User: The target is a HigA family addiction module antidote protein from Spirochaetota.

Target sequence: MDEKFELPKIGDILVEEFLEPLEITPYRLAKDLGVSTSSILDLVHNKRKISVEMALRLSKYFGTTSKFWLNMQNELDLREMQEKLEKELDKIPNCKKTA

Starting nanobody, numbered sequentially: EVQVVESGGGLVQPGGSLRLSCAASGFTFDDSVEMLAWYRQAPGNQHERVAIITGNGKKFYRDSVKGRFTISRDNAKNTGYLQMNSLKSEDTAVYYCATIHVTVVGDELKLKYWGQGTQVTVSS

In silico complex, binder last:
Amino acid sequence: MDEKFELPKIGDILVEEFLEPLEITPYRLAKDLGVSTSSILDLVHNKRKISVEMALRLSKYFGTTSKFWLNMQNELDLREMQEKLEKELDKIPNCKKTA
Amino acid sequence: EVQVVESGGGLVQPGGSLRLSCAASGFTFDDSVEMLAWYRQAPGNQHERVAIITGNGKKFYRDSVKGRFTISRDNAKNTGYLQMNSLKSEDTAVYYCATIHVTVVGDELKLKYWGQGTQVTVSS
Repeated sequence: MDEKFELPKIGDILVEEFLEPLEITPYRLAKDLGVSTSSILDLVHNKRKISVEMALRLSKYFGTTSKFWLNMQNELDLREMQEKLEKELDKIPNCKKTA
Repeated sequence: EVQVVESGGGLVQPGGSLRLSCAASGFTFDDSVEMLAWYRQAPGNQHERVAIITGNGKKFYRDSVKGRFTISRDNAKNTGYLQMNSLKSEDTAVYYCATIHVTVVGDELKLKYWGQGTQVTVSS
């Protein structure tokens, strides 16, 4: 079966690749990051995007690169939006050079 | 093609040691490899995470292997390692390495790459 029905969301990546394998609860993550539990739950449930501040906290905590979360989010958002806007983007002409 | 291949498994007696290797091809182990992880699966059981090393070298271990196993990576050799000391019969499993980094394959965003596994058998 094709796996292109849905792109993963950033909160799913946080849960499946980090929290579950490391056995860290959202409550523990919030406590260790120094943020509210609701902020973490909103990320886990994909109710908000990762801010620059949150990305830095997560990168420090997990030992990823400083831009990991933002680059991942941008790739996912670009692919999702490109699919949604396909017909509109096809209507945009290439820029022409004229002397 | 981006892939990883495990090696170094074998038969060993309790108390012995093995060093597993995870060789990368199609990409370079650098800071863009955000995690290298080792998993294991015994027959009839689910996969379990054994150890993780992140892009800046932070290491995490399952409690049952802490103090006995050491994860590492050598970026110059494009290889990750799992040093397993003081092996016990319950460590018997197929060991898999996985890497996490963002790649685009055709229209698909791919984040995680698994190897084929290497068998570790600890028996008296």

All structures and binding outcomes here are computed, not measured.

Judge the first round's swap, F60N: does predicted binding drop?

Model: No, it climbs. The starting binder has no reliable placement, whereas N60 in CDR2 hydrogen-bonds to the backbone of target P21 and rests against L22 and E23. A small polar side chain seems to suit this spot. F60N is kept.

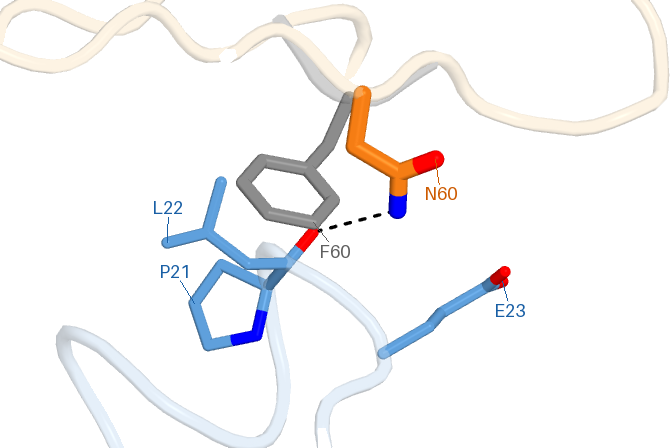
F60N by target P21, L22 and E23, with the old binder overlaid on the new pose (old side chain gray, new orange, target blue). These views use one predicted model apiece and draw its polar contacts as dashes; only those that persist from model to model count as bonds in the text.

User: Is E34L/T54L/N60R predicted to hold the target more tightly?

Model: Seemingly not; its grip loosens, and no dependable pose emerges. Binder E34 had hydrogen-bonded to target T65, N60 had bonded to target P21, and T54 had touched target L22. Losing those bonds may matter, but the swaps cannot be separated.

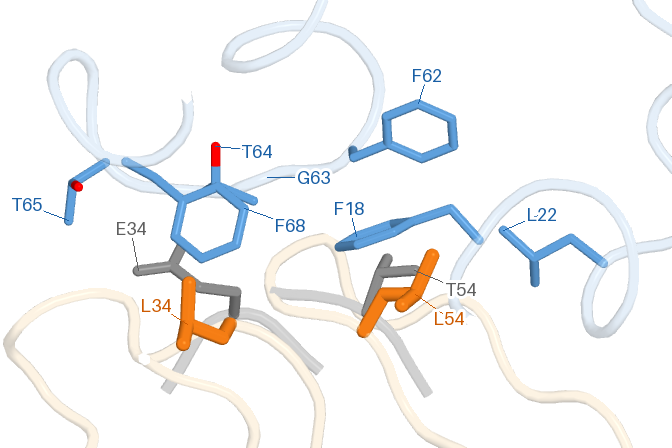
E34L and T54L near target F18, L22, T65 and F68.

User: Is N56L/K110R a poorer predicted binder than the best design so far?

Model: Yes, a poorer one, with an uncertain pose. Binder N56 had hydrogen-bonded to the backbone of target Y61, which a leucine side chain cannot do, while K110 only grazed target D2. Either swap could be responsible.

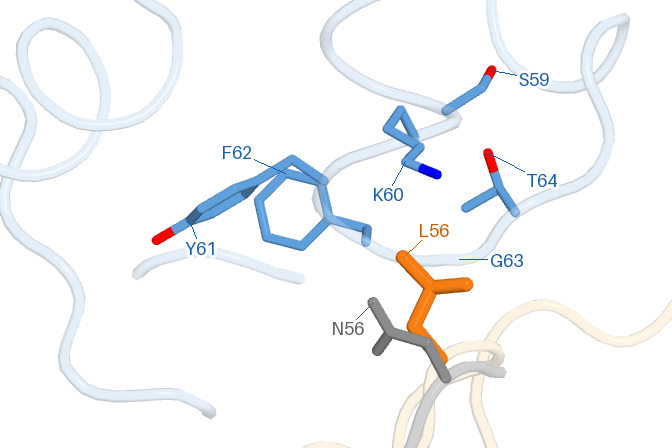
N56L overlaid on the earlier pose, near target Y61, F62 and G63.

User: Does M35G retain, exceed or fall short of the predicted binding of the best design so far?

Model: It retains it. Binder M35 in CDR1 lay against target F18 and L22, while glycine makes no lasting contact. New contacts with target F62 and E17 may offset this and losses at M72 and R79. The swap is not kept.

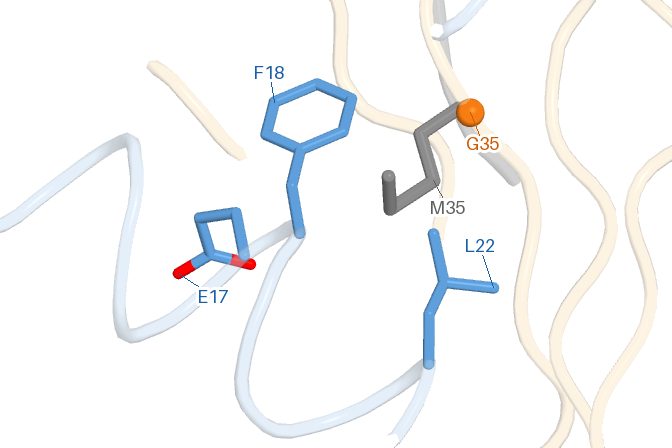
M35G beside target E17, F18 and L22.

User: Judge E34V/E108D: does modelled binding drop?

Model: No, it holds steady. Binder V34 trades the hydrogen bonds to target T65 for nonpolar contact with F18, perhaps an even exchange. Binder D108 preserves the backbone bond to target R79. Neither swap is kept.

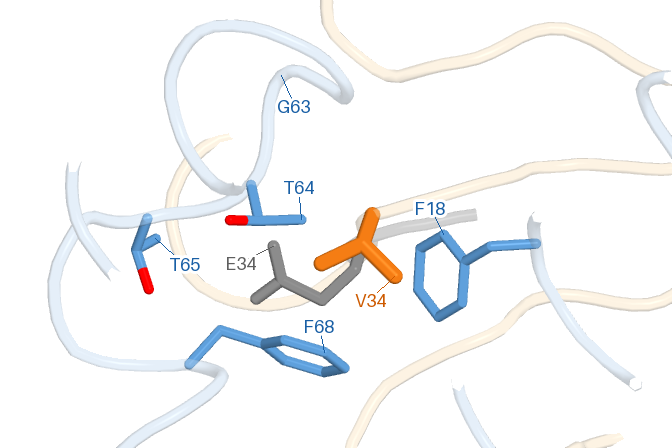
E34V near target F18, T64, T65 and F68.

User: Does E34Q/T54V hold on more tightly?

Model: Seemingly not; its predicted grip stays similar. Binder Q34 keeps the bond to target T65's backbone but loses the one to its side chain. Binder V54 reaches beyond target L22 to F18 and F62, without net benefit, so the pair is set aside.

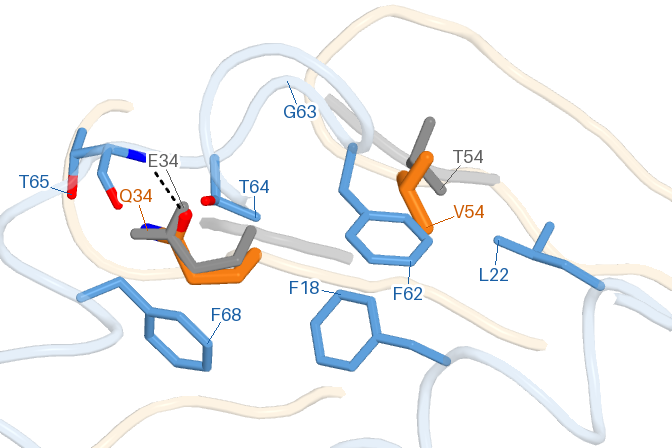
E34Q/T54V near target F18, L22, F62 and T65.

User: Is E108P expected to be a poorer binder?

Model: Yes, a poorer one, with no reliable pose. Binder E108 in CDR3 had bonded through its backbone to target R79. Since aspartate was tolerated here, proline's rigid ring may distort the loop. The best design so far still carries only F60N.

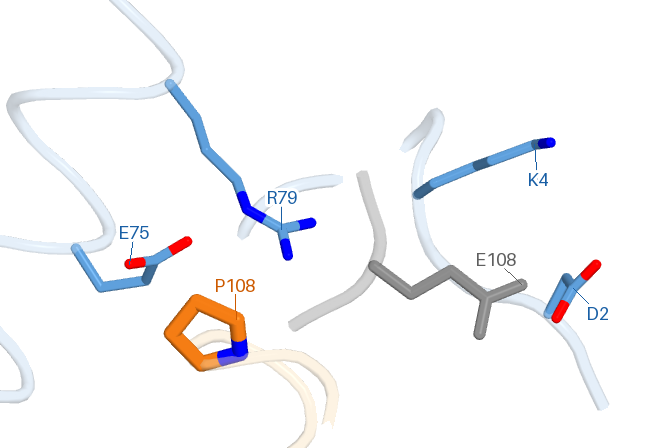
E108P overlaid on the earlier pose, near target E75 and R79.

User: Determine whether E34Q/G55R retains, exceeds or falls short of that design's predicted binding.

Model: It exceeds it. Binder G55 only brushed the target, whereas R55 hydrogen-bonds to the backbone of target G63 and lies against G63 and T65. Binder Q34 keeps both bonds to target T65, though bonds to Y61 and R79 are lost elsewhere. Arginine's reach plausibly helps, but it is not tested alone. Both swaps are kept.

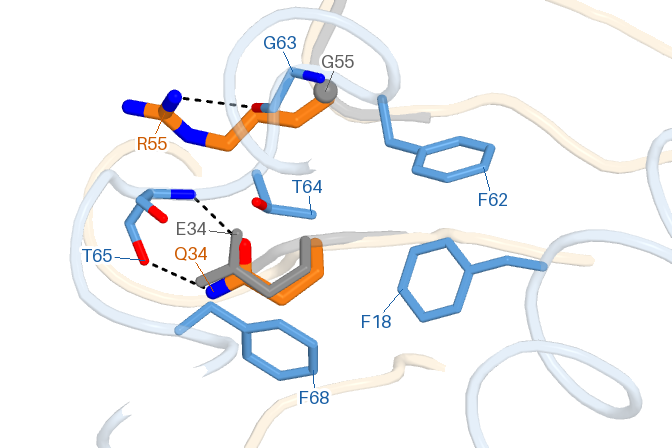
E34Q/G55R near target G63, T64, T65 and F68.

User: Judge D107E: does computed binding drop?

Model: No, it holds steady. Either residue bonds to target R79 through its own backbone, so side-chain length probably matters little. The binder keeps D107.

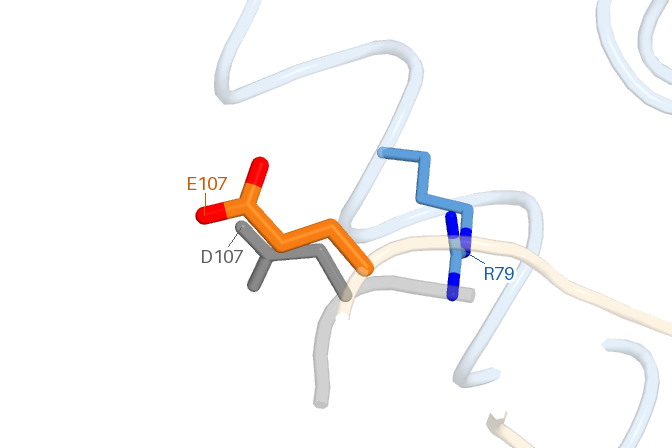
D107E beside target R79.

User: Is V102L predicted to grip more tightly?

Model: Seemingly yes. Valine touched target F68 and M72, while leucine touches N71 and M72, and binder L111 picks up target F68. Binder K112 also meets target E17. The longer side chain may seat CDR3 better against the helix. V102L is kept.

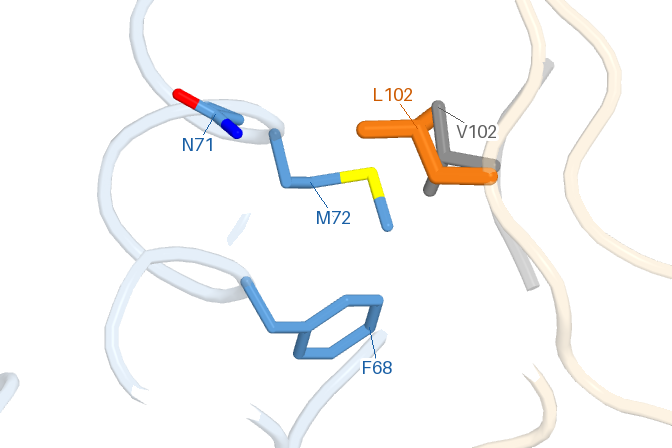
V102L beside target F68, N71 and M72.

User: Is N60Y a poorer binder than the best design so far?

Model: Yes, it is predicted to be far poorer. Tyrosine still touches target L22 but loses asparagine's bond to P21 and contact with E23. Phenylalanine also fared worse here, suggesting that an aromatic ring cannot replace that compact polar contact. The binder keeps N60.

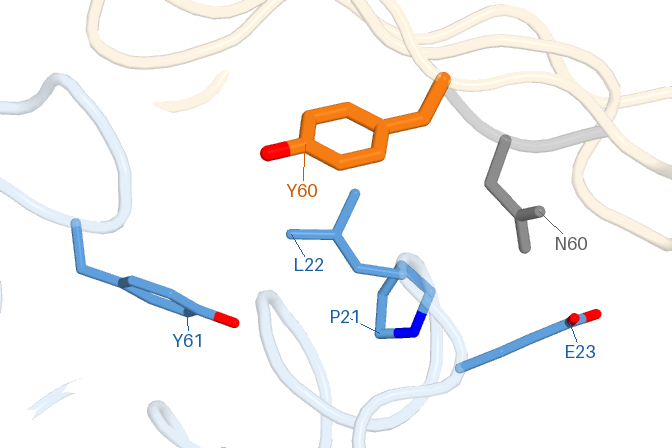
N60Y near target P21, L22, E23 and Y61.

User: Does L109F retain, exceed or fall short of the predicted binding?

Model: It exceeds it. Leucine lay against target E75, L76 and R79; phenylalanine keeps these and adds L7, P8 and M72. The larger ring seems to cover this mostly nonpolar patch more fully. L109F is kept.

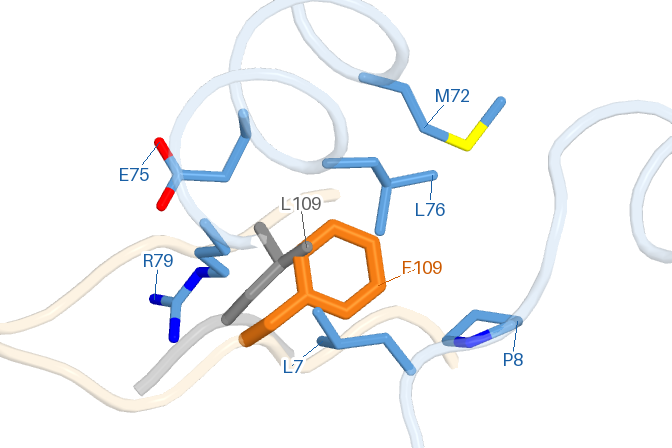
L109F among target L7, P8, M72, L76 and R79.

User: Judge M35A/N56G/L111Y: does predicted binding drop in this round?

Model: No, it climbs. Binder A35 still touches target F18, and Y111 exchanges target F68 for P8 while keeping I13 and M72. Where binder N56 touched target G63, G56 forms a backbone-to-backbone bond with target F62, and binder T54 bonds to that backbone too. Glycine may let CDR2 settle closer, but no single swap can take the credit. All three are kept.

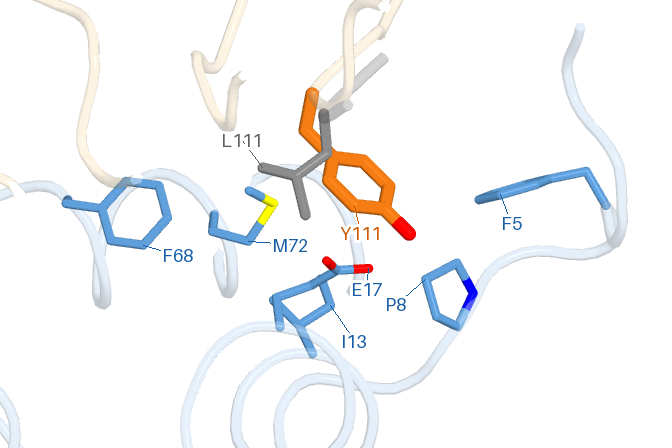
L111Y near target P8, I13, F68 and M72.

User: Does Q34Y/T54W/F109T hold on more tightly?

Model: Seemingly not; its predicted grip loosens sharply, leaving no trustworthy pose. Binder Q34 and T54 had bonded to target T65 and F62, and F109 had covered target L7, L76 and R79. Bulky rings may crowd the first two sites while threonine underfills the third. None is kept.

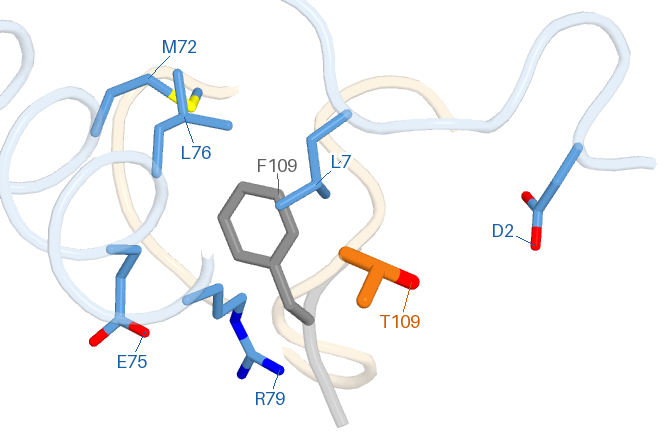
F109T overlaid on the earlier pose, near target L7, L76 and R79.

User: Is R55G/Y111L a poorer predicted binder?

Model: Yes, a poorer one. Binder G55 gives up arginine's contacts with target T64 and T65, while L111 touches target F68 instead of P8. This suggests that at least one of the larger residues helps, and both R55 and Y111 stay.

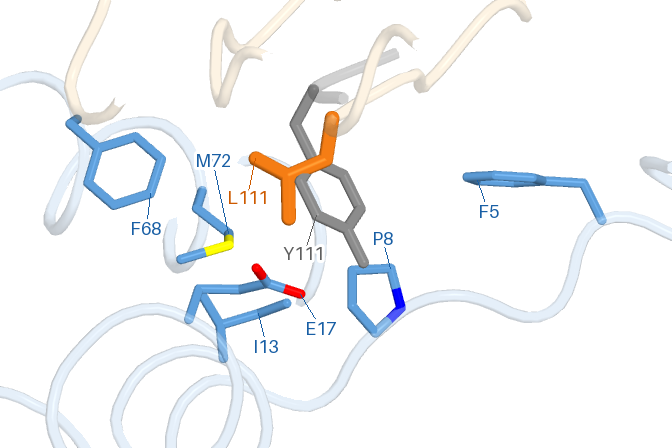
Y111L near target P8, I13, F68 and M72.

User: Determine whether G56I/V104F retains, exceeds or falls short of the best design so far.

Model: Its predicted binding falls short. Binder I56 touches target F62 and G63, and F104 adds target N71 alongside E75, but the bonds from binder positions 54 and 56 to the F62 backbone vanish. Extra contact apparently fails to make up for them. Neither swap is kept.

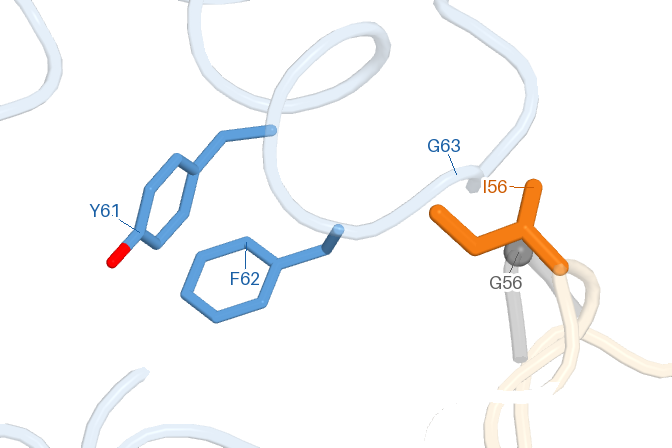
G56I beside target Y61, F62 and G63.

User: Which design is best overall?

Model: E34Q/M35A/G55R/N56G/F60N/V102L/L109F/L111Y, which is predicted to bind far better than the start and has a confidently modelled interface.

Final sequence: EVQVVESGGGLVQPGGSLRLSCAASGFTFDDSVQALAWYRQAPGNQHERVAIITRGGKKNYRDSVKGRFTISRDNAKNTGYLQMNSLKSEDTAVYYCATIHLTVVGDEFKYKYWGQGTQVTVSS

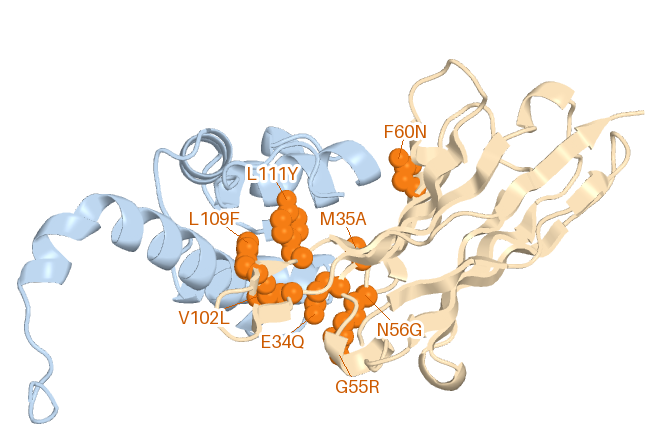
The final complex, with the target pale blue, the binder pale orange and side chains that differ from the start as orange spheres.

User: What does this target want from a binder?

Model: The predictions favor hydrogen bonds to the target's backbone: from binder N60 to target P21, and from binder Q34, T54, R55 and G56 to the target stretch from F62 to T65. That means asparagine at 60 and, less certainly because they were tested in combinations, glutamine at 34, small residues at 54 and 56, and arginine at 55. Position 35 can be small.

In CDR3 they favor ample hydrophobic side chains: leucine at 102 against target N71 and M72, phenylalanine at 109 against target L7 and L76, and possibly tyrosine at 111 against target P8 and I13.

They disfavor aromatic rings at binder position 60 and proline at 108. Combined swaps also caution against large rings at 34 and 54, branched hydrophobic residues at 56, and a small side chain at 109.